The surface this nanobody covers is a helical face of a MerR-family transcriptional regulator from Anaerofustis, together with a neighboring stretch rich in acidic residues. Regulators of this family bind DNA. Every structure and every outcome below was computed, and nothing was measured in the laboratory.

Target sequence: MKYTITQASNILDCKPYLLRFYEDEFELQIPRGSNNRRYYTTKEIDIFRYIEALKGEGKRNKEIKETLHKSKDEIIFEEIEEEKPKEEDNNITCLIKTINSLREEIENLKQQDAFKQRDELITENARLKMKLKEKSYELSILKEKYNALKQAKKRSLFKFE

Starting nanobody, the first parent sequence: QVQLVESGGGLVQAGDSLRLACAASGINLRNYNMGWFRQAPGKEREYIARIRSVDGSAYYADSVKGRYTISRDNAKNTAYLQMNSLKPEDTANYYCAAALPLERTRTESNYRYWGQGTQVTVSS

In silico complex, binder last:
Amino acid sequence: MKYTITQASNILDCKPYLLRFYEDEFELQIPRGSNNRRYYTTKEIDIFRYIEALKGEGKRNKEIKETLHKSKDEIIFEEIEEEKPKEEDNNITCLIKTINSLREEIENLKQQDAFKQRDELITENARLKMKLKEKSYELSILKEKYNALKQAKKRSLFKFE
Amino acid sequence: QVQLVESGGGLVQAGDSLRLACAASGINLRNYNMGWFRQAPGKEREYIARIRSVDGSAYYADSVKGRYTISRDNAKNTAYLQMNSLKPEDTANYYCAAALPLERTRTESNYRYWGQGTQVTVSS
């Protein structure tokens, strides 16, 4: 969102000349549009709120200037790392970040599922092979019993007696 | 001098809601990022939520997302934490804190001012 000096001063509840004074006093780099007019983004408004907070704490302008130049690079780092609610920010950047996160989750799930599924199938295959051996042995024992009974019945049929 | 005072804590049952308030004096809340932290017995203090000074955007830790809502009322110089669907694991001492803009706001060391805390106990 880009704001004019009037809009920014209204947000900050101050007069526009104060923003120009702060720009000069603290050597702020306020961006300019194609018409060479100043515009203010949330970054610039945050800087002004930072200045107002430090002035409210009693810091002198020299101290504020030193602190401000020391910390300016850290703003970008913090905002990028945070999960945000649905906002008017650039949808393409948010979509790309979400797509990359989903790709990583899908790849991890595929890897985990594939290894787990393979291990489960190997284990089940071994169990089934043992079961098959058990049933084959049982079957051979039953066949021996059946043949023995069949032989005993044959002997009793040939007895005269 | 700057003072943050939490209120609204108490004993509630699982599933209940509570609203914590953090009244500020000595600073203008609109110029600060406000955050809420909690500390369960025997554990380190953990970040819960924050609200940006510049646009009122709210951010939440995964453990409370969807159940808690942070807000503020600049006219009353007060920040709020609405806690819904409370669970026994939400039992903790809850702290509000204020950080300068431009500071990392998930890191507790970057918060300048802290309240003394308000106890929230959630029975099962």
């Amino acid at each position: 969102m880009k704001y004019t000096i009037t809009q920014a001063s209204n947000i900050l509840d101050c007069k526009p000349y104060l923003l120009r004074f702060y720009e000069d006093e603290f050597e702020l780099q306020i961006p300019r549009g194609s018409n060479n007019r100043r515009y203010y983004t949330t970054k610039e408004i945050d800087i002004f709120r930072y200045i107002e907070a430090l002035k409210g704490e009693g810091k002198r302008n020299k101290e504020i200037k030193e602190t401000l130049h020391k910390s300016k690079d850290e703003i970008i780092f913090e905002e990028i790392e945070e999960e945000k609610p649905k906002e008017e920010d650039n949808n393409i950047t948010c979509l790309i970040k979400t797509i990359n996160s989903l790709r990583e989750e899908i790849e991890n799930l595929k890897q985990q599922d594939a290894f787990k599924q393979r291990d489960e199938l190997i284990t089940e295959n071994a169990r089934l092979k043992m079961k098959l051996k058990e049933k084959s042995y049982e079957l051979s024992i039953l066949k021996e019993k059946y043949n023995a009974l069949k032989q005993a019945k044959k002997r009793s049929l040939f007895k005269f007696e | 001098q700057v003072q943050l005072v939490e209120s609204g804590g108490g004993l509630v049952q699982a599933g209940d809601s509570l609203r914590l308030a953090c009244a500020a004096s000595g600073i203008n809340l609109r110029n600060y990022n406000m955050g809420w932290f909690r500390q369960a017995p025997g554990k380190e203090r953990e970040y819960i939520a924050r609200i940006r000074s510049v646009d009122g955007s709210a951010y939440y830790a995964d453990s409370v997302k969807g159940r808690y809502t942070i807000s503020r009322d600049n006219a009353k110089n007060t920040a709020y934490l609405q806690m819904n669907s409370l669970k026994p694991e939400d039992t903790a001492n809850y702290y509000c804190a204020a950080a300068l803009p431009l500071e990392r706001t998930r890191t507790e060391s970057n918060y300048r001012y802290w309240g003394q805390g308000t106890q929230v106990t959630v029975s099962s």

Both chains are numbered sequentially as shown, so the nanobody numbers are not those of an antibody scheme.

On the target, the helical face mixes greasy residues (I45, I47, Y50, A53, L54) with charged ones (D46, R49, E57). Beyond it lie I75 and the acidic E78 and E82. In the starting model, the binder's CDR1 reached target D13, A53 and E57. CDR2 lay over T42, I45, D46 and E82, and CDR3 ran from the helical face to the acidic stretch.

## L100I/T105Y

Two CDR3 residues were replaced together. The binder's L100 had packed against target Y50 and L54, while T105 had made a hydrogen bond to target E78 through its backbone. The double mutant was a poorer predicted binder, and the parent sequence was kept. The model settled on no reliable placement for it, so its new contacts cannot be described. Isoleucine is as greasy as leucine but differently branched, which may have suited the site less well, though tyrosine at 105 could equally be responsible.

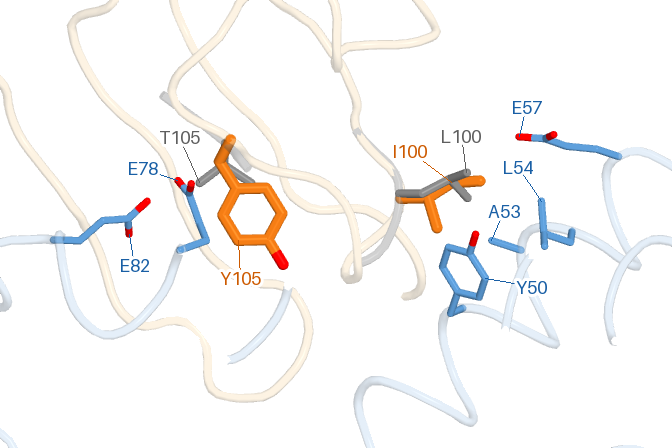
L100I/T105Y laid onto the earlier pose near target Y50, L54, E78 and E82, with old side chains gray, new ones orange and target residues blue. Each close-up shows one of several predicted models, with close polar atoms joined by dashes; the text counts only contacts that most of the models share.

## Y59G

The binder's Y59, in CDR2, had rested against target E82. Glycine removed the whole side chain. Binding was predicted to be about the same, so the parent sequence stayed in place. G59 had no steady contact with the target, while the backbones of the binder's S53 and L102 gained hydrogen bonds to target R49 and D46. The tyrosine probably contributed little, or the new bonds made up for its loss.

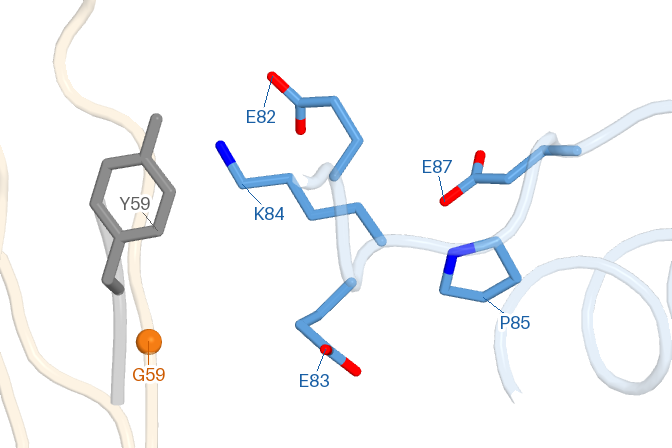
Y59G beside target E82, E83, K84, P85 and E87.

## L100W

Here L100 was replaced alone, again at the spot where it packed against target Y50 and L54. The tryptophan mutant was predicted to impair binding and was not carried forward. Its pose was too uncertain to yield trustworthy contacts. Tryptophan is also greasy but much larger, so the likely difficulty is room rather than polarity.

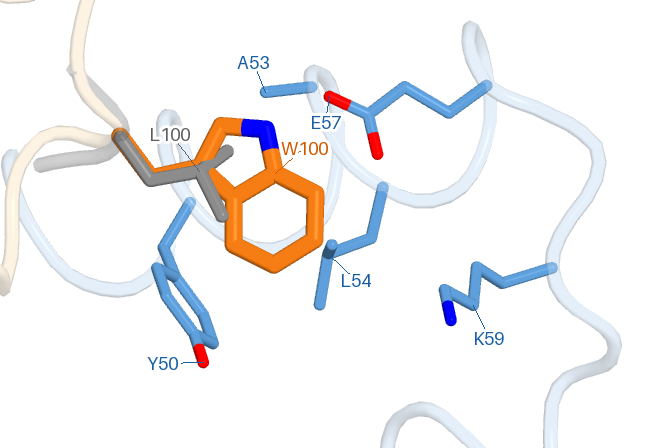
L100W laid onto the earlier pose near target Y50, A53, L54, E57 and K59.

## A58V/T105K

This mutant paired a CDR2 replacement with one in CDR3. A58 had no steady contact with the target, and T105 offered only its backbone hydrogen bond to target E78. The prediction was no real change, and the parent sequence remained. The binder shifted in the model, leaving V58 lightly against target E81 and K105 lightly against E78. A lysine near glutamate might be expected to help, but no salt bridge formed, which may be why nothing was gained.

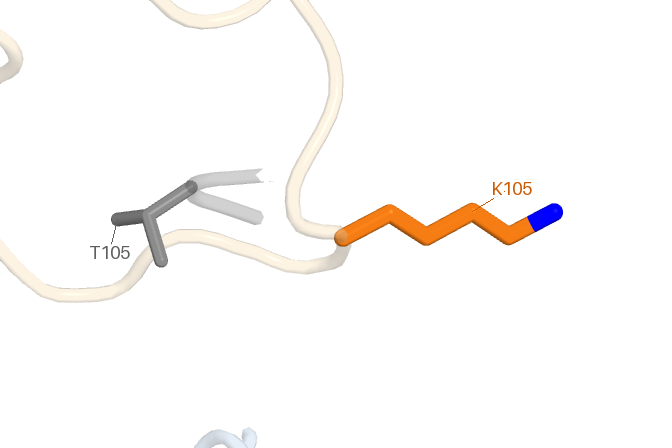
T105K with the old binder laid onto the new pose, where no target residue is close enough to be drawn.

## P101T

The binder's P101, in CDR3, had packed against target D46, R49 and Y50. Threonine is of similar size but carries a hydroxyl group. This mutant was predicted to improve binding by a large margin and became the new parent sequence. In a shifted pose, the T101 side chain hydrogen-bonded to the backbone of target D46 and Y50 while still packing on D46 and R49. The likely gain is polar: proline's side chain cannot form such bonds.

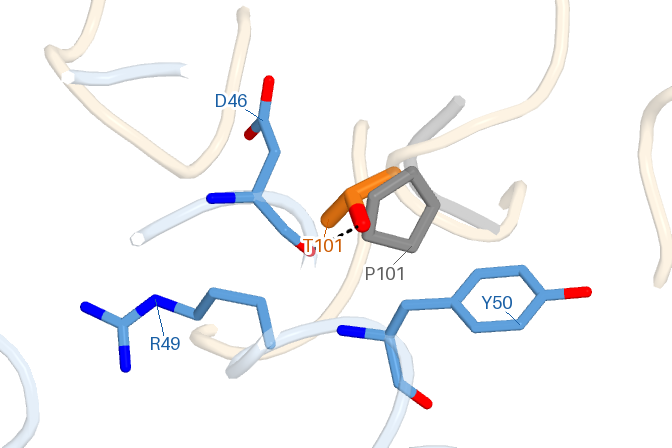
P101T with the old binder laid onto the new pose, near target D46, R49 and Y50.

## E103Y

With T101 in place, the next replacement was two positions along. The binder's E103 had only grazed target E78, another acid. The tyrosine mutant was a better predicted binder and was carried forward. Y103 made light contacts with target Y50 and S71, and as the pose moved, the side chain of the binder's R50 gained a hydrogen bond to the backbone of target E79. Removing a negative charge from beside an acidic stretch is a plausible reason, since the tyrosine's own contacts were slight.

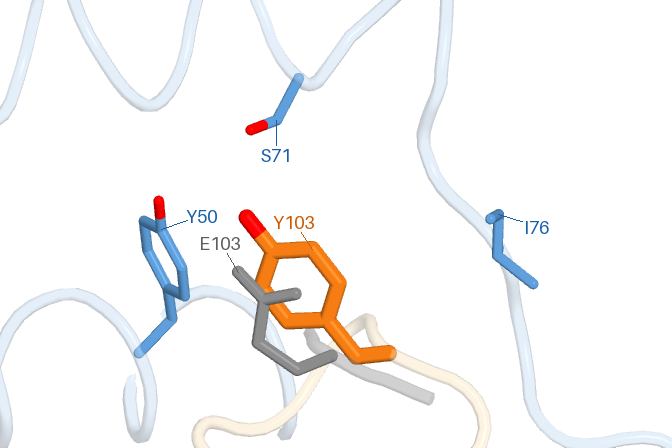
E103Y near target Y50, S71 and I76.

## T101P

This replacement put the original proline back, now alongside Y103. In the parent sequence, T101 hydrogen-bonded to the backbone of target D46 and Y50 and packed on D46 and R49. The mutant was predicted to impair binding, so T101 stayed. P101 packed on D46, R49 and Y50 but lost both hydrogen bonds. Bonds from the binder's R30 and S53 to target R49, and from R50 to the backbone of E79, went too, although L102 gained packing on I75 and F77. The result again suggests that the hydroxyl matters here.

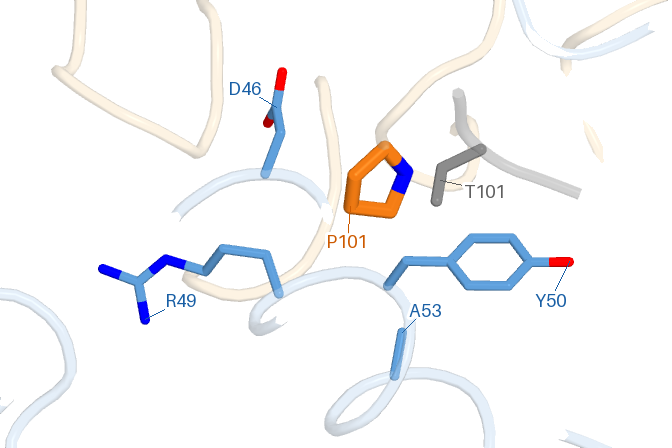
T101P near target D46, R49, Y50 and A53.

## N31Y

The binder's N31, in CDR1, had packed on target E52 and A53. Tyrosine brought a large aromatic ring to the same place. Predicted binding fell sharply, and the parent sequence was retained. Y31 still packed on E52 and A53, and L102 even added contacts with I75 and F77, while R50 lost its bond to the backbone of E79. These contacts do not account for so large a drop; crowding by the bulkier ring is only a possibility.

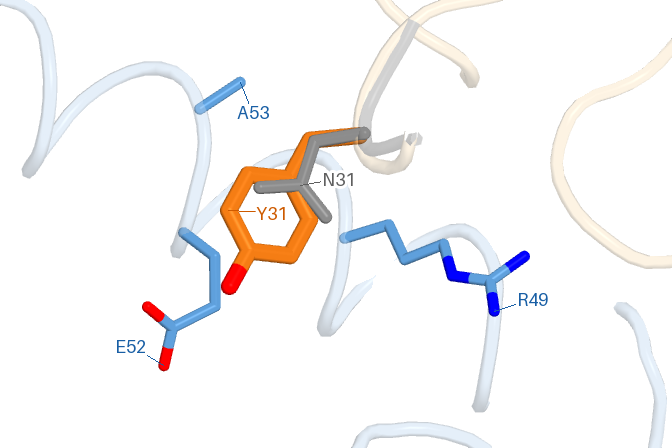
N31Y with the old binder laid onto the new pose, near target R49, E52 and A53.

## R104K

The binder's R104, in CDR3, had packed against target I76 in the current parent. Lysine keeps the positive charge in a slimmer side chain. The mutant was predicted to bind about as well as the parent, which was left unchanged. In a shifted pose, K104 only brushed I76, R50 lost its bond to the backbone of E79, and L102 gained packing on F77. The similar outcome fits a residue whose exact shape matters little.

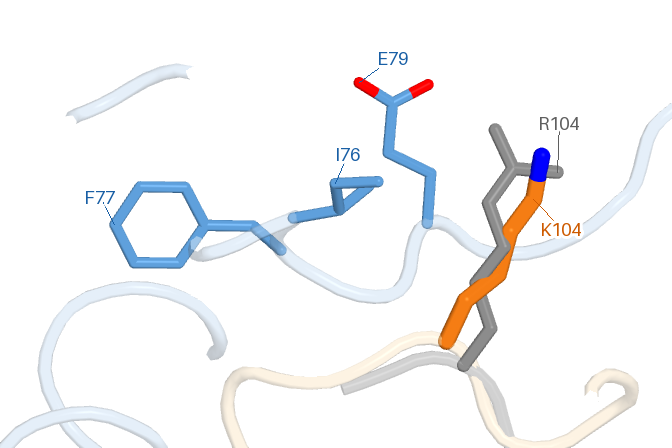
R104K near target I76, F77 and E79.

## R30A

In CDR1, the binder's R30 had formed a salt bridge with target D13 and packed on it. Its backbone had hydrogen-bonded to target R49, whose like charge lay close to its side chain. Replacement with alanine left predicted binding about level, and the parent sequence stayed. A30 kept the backbone bond, and the pose shifted: N31 gained a hydrogen bond to R49 and L102 packed on I75 and F77, while S53 and R50 lost bonds to R49 and the backbone of E79. Losing the attraction to D13 may have been offset by relieving the repulsion from R49.

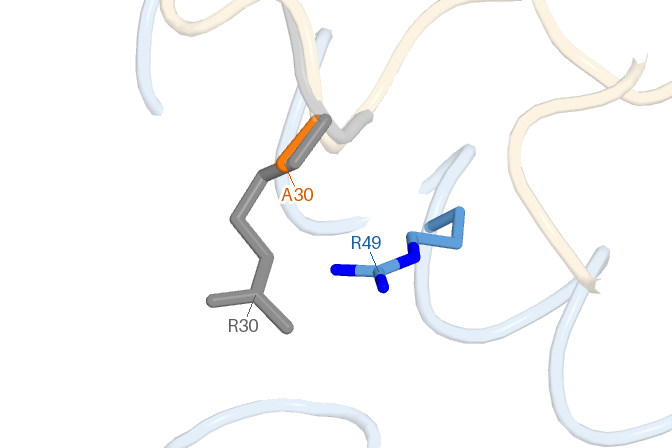
R30A with the old binder laid onto the new pose, near target R49.

## R30L/Y32L

Two CDR1 residues became leucine. R30 had the contacts just described, and the binder's Y32 had packed on target A53 and hydrogen-bonded to E57. The double mutant was a far poorer predicted binder and was set aside. L30 packed on R49 and kept its backbone bond there, but L32 scarcely met A53. Elsewhere, I27 packed on A53, N31 on R49 and L102 on I75, while R112 lost its packing on E57. Leucine cannot replace tyrosine's hydrogen bond to E57, a likely part of the loss, though the pair was not separated.

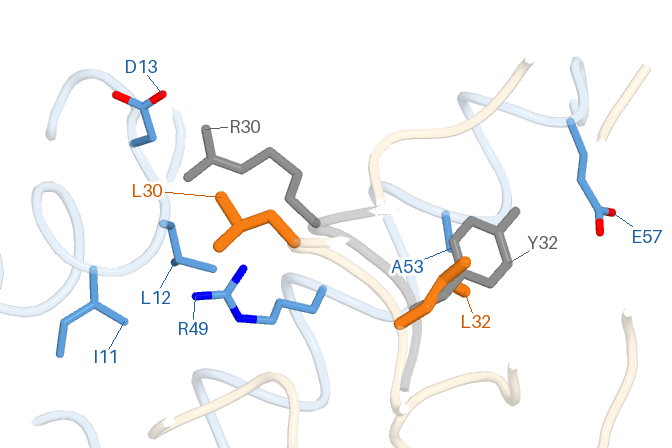
R30L/Y32L near target I11, L12, D13, R49, A53 and E57.

## N31S/Y32R

Both neighbors in CDR1 changed again. N31 had packed on target E52 and A53, and Y32 had packed on A53 and bonded to E57. This mutant was predicted to impair binding severely, leaving the parent sequence as it was. The model offered no dependable pose, so neither new side chain can be assigned contacts. Arginine could in principle attract E57, but it lacks the aromatic ring that lay against A53. Which replacement did the damage is unknown.

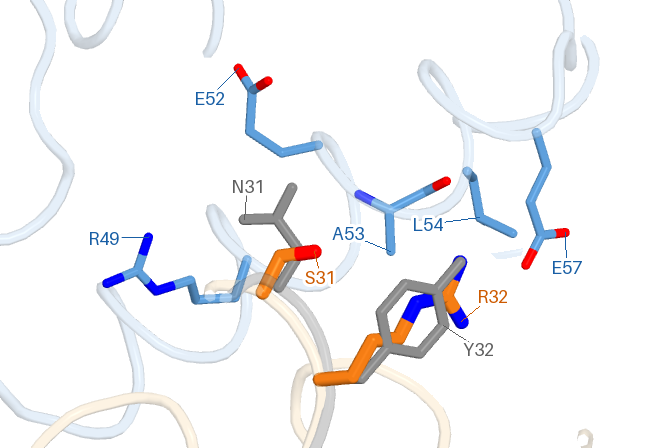
N31S/Y32R laid onto the earlier pose near target R49, E52, A53, L54 and E57.

## L102M/R112K

The binder's L102 had packed on target D46, I47 and Y50, with a backbone-to-backbone hydrogen bond to I76. R112 had packed on E57 and formed a salt bridge with it, close to the like-charged K59. Together the replacements gave a poorer predicted binder, and neither was kept. M102 held the same packing and added I75, but the bond to I76 was gone. K112 kept the salt bridge without the packing, and V54 lost contact with D46. The lost contacts may explain the result, but the two replacements cannot be told apart.

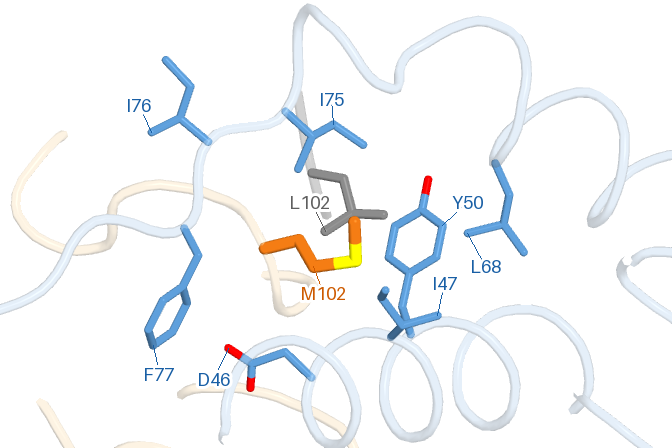
L102M near target D46, I47, Y50, L68, I75, I76 and F77.

## L102Y

L102 was then replaced alone, from the same packing on target D46, I47 and Y50 and the same backbone bond to I76. The tyrosine mutant was predicted to bind much more weakly, and the parent sequence was kept. No confident placement emerged, so its contacts remain unknown. Tyrosine is bulkier than leucine and carries a polar hydroxyl, either of which could suit this greasy spot badly.

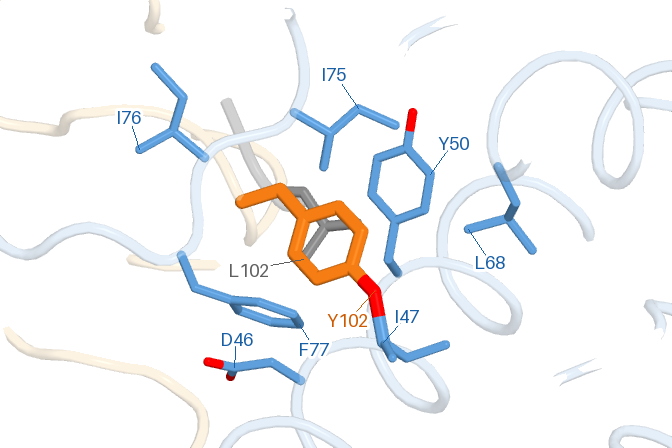
L102Y near target D46, I47, Y50, L68, I75, I76 and F77.

## L102G

Glycine tested the opposite extreme at the same position, taking away the side chain that packed on target D46, I47 and Y50. It too was predicted to impair binding, though less drastically than tyrosine, and L102 remained. G102 kept the backbone bond to I76 but lost all the packing, and R50 lost its bond to the backbone of E79. The backbone bond alone was apparently not enough; the greasy side chain seems to matter.

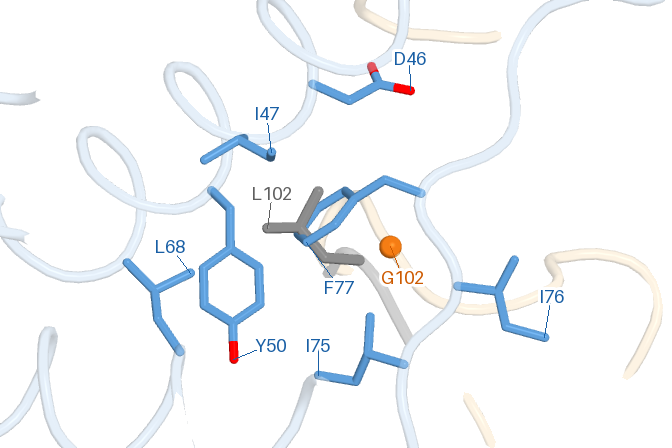
L102G near target D46, I47, Y50, L68, I75, I76 and F77.

## V54A/Y113F

The binder's V54, in CDR2, had packed on target T42, I45 and D46. Y113, in CDR3, had packed on target E57 and hydrogen-bonded to it. The double mutant was a better predicted binder and became the parent sequence. A54 touched only I45, and F113 kept its packing but not its hydrogen bond. In the shifted pose, N31 bonded to R49, Y32 to the backbone of A53, and L102 packed on I75. R30 and R50 lost bonds to R49 and the backbone of E79, and R112 lost its packing on E57. The smaller alanine may have let the binder settle differently, but the pair was not separated.

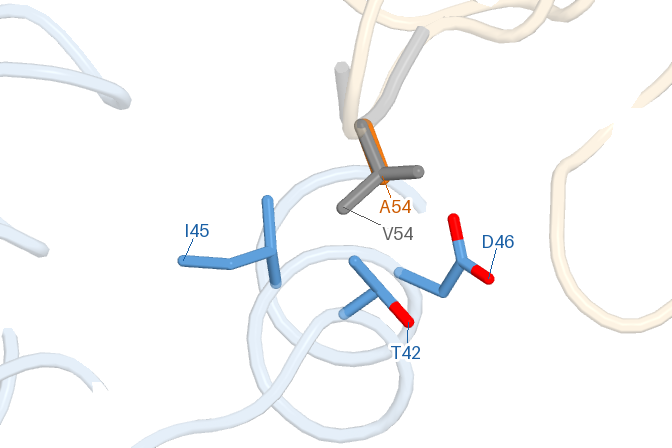
V54A with the old binder laid onto the new pose, near target T42, I45 and D46.

## The final sequence

The best design overall is this last mutant, carrying V54A, P101T, E103Y and Y113F. It is predicted to bind far better than the starting nanobody, with a confidently modelled interface.

Final nanobody: QVQLVESGGGLVQAGDSLRLACAASGINLRNYNMGWFRQAPGKEREYIARIRSADGSAYYADSVKGRYTISRDNAKNTAYLQMNSLKPEDTANYYCAAALTLYRTRTESNYRFWGQGTQVTVSS

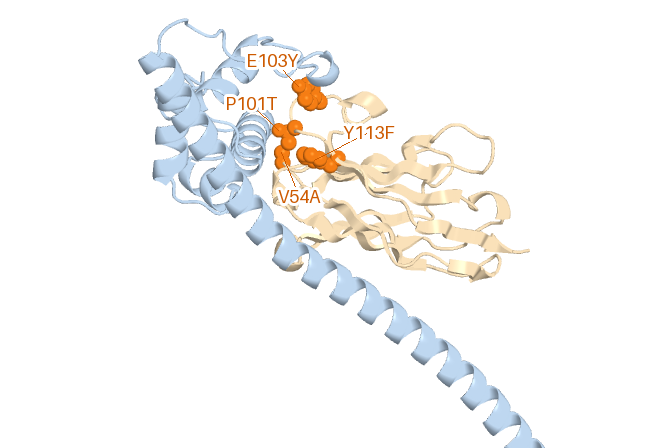
The whole final complex, with the target pale blue, the binder pale orange and the side chains that differ from the start shown as orange spheres.

## What this target wants from a binder

The predictions favor a CDR3 that combines greasy packing with one well-placed polar group. Position 101 gives the clearest lesson: threonine, bonding to the backbone of target D46 and Y50, outdid proline in both directions of the exchange. At 102, leucine is favored against D46, I47, Y50 and I75; glycine and tyrosine each did worse alone, and methionine did worse alongside R112K. At 100, leucine against Y50 and L54 is the safest choice, since tryptophan was worse alone and isoleucine was worse in a pair. At 103, tyrosine is preferred to glutamate, so an acid facing the target's acidic stretch is best avoided.

In CDR1, asparagine at 31 is favored over tyrosine. Y32, near A53 and E57, also looks worth keeping, but it was changed only in pairs. R30 tolerated alanine, so its salt bridge with D13 seems dispensable. Alanine at 54 with phenylalanine at 113 is favored as a pair, with no separate credit for either. R52 and R112 form salt bridges with D46 and E57 in the final model; R52 was never varied, and R112 only alongside L102.

Positions 59 and 104 look permissive, given the glycine and lysine tried there. Lysine at 105 made no clear difference alongside A58V, so extra charge near the acidic residues is no assured gain.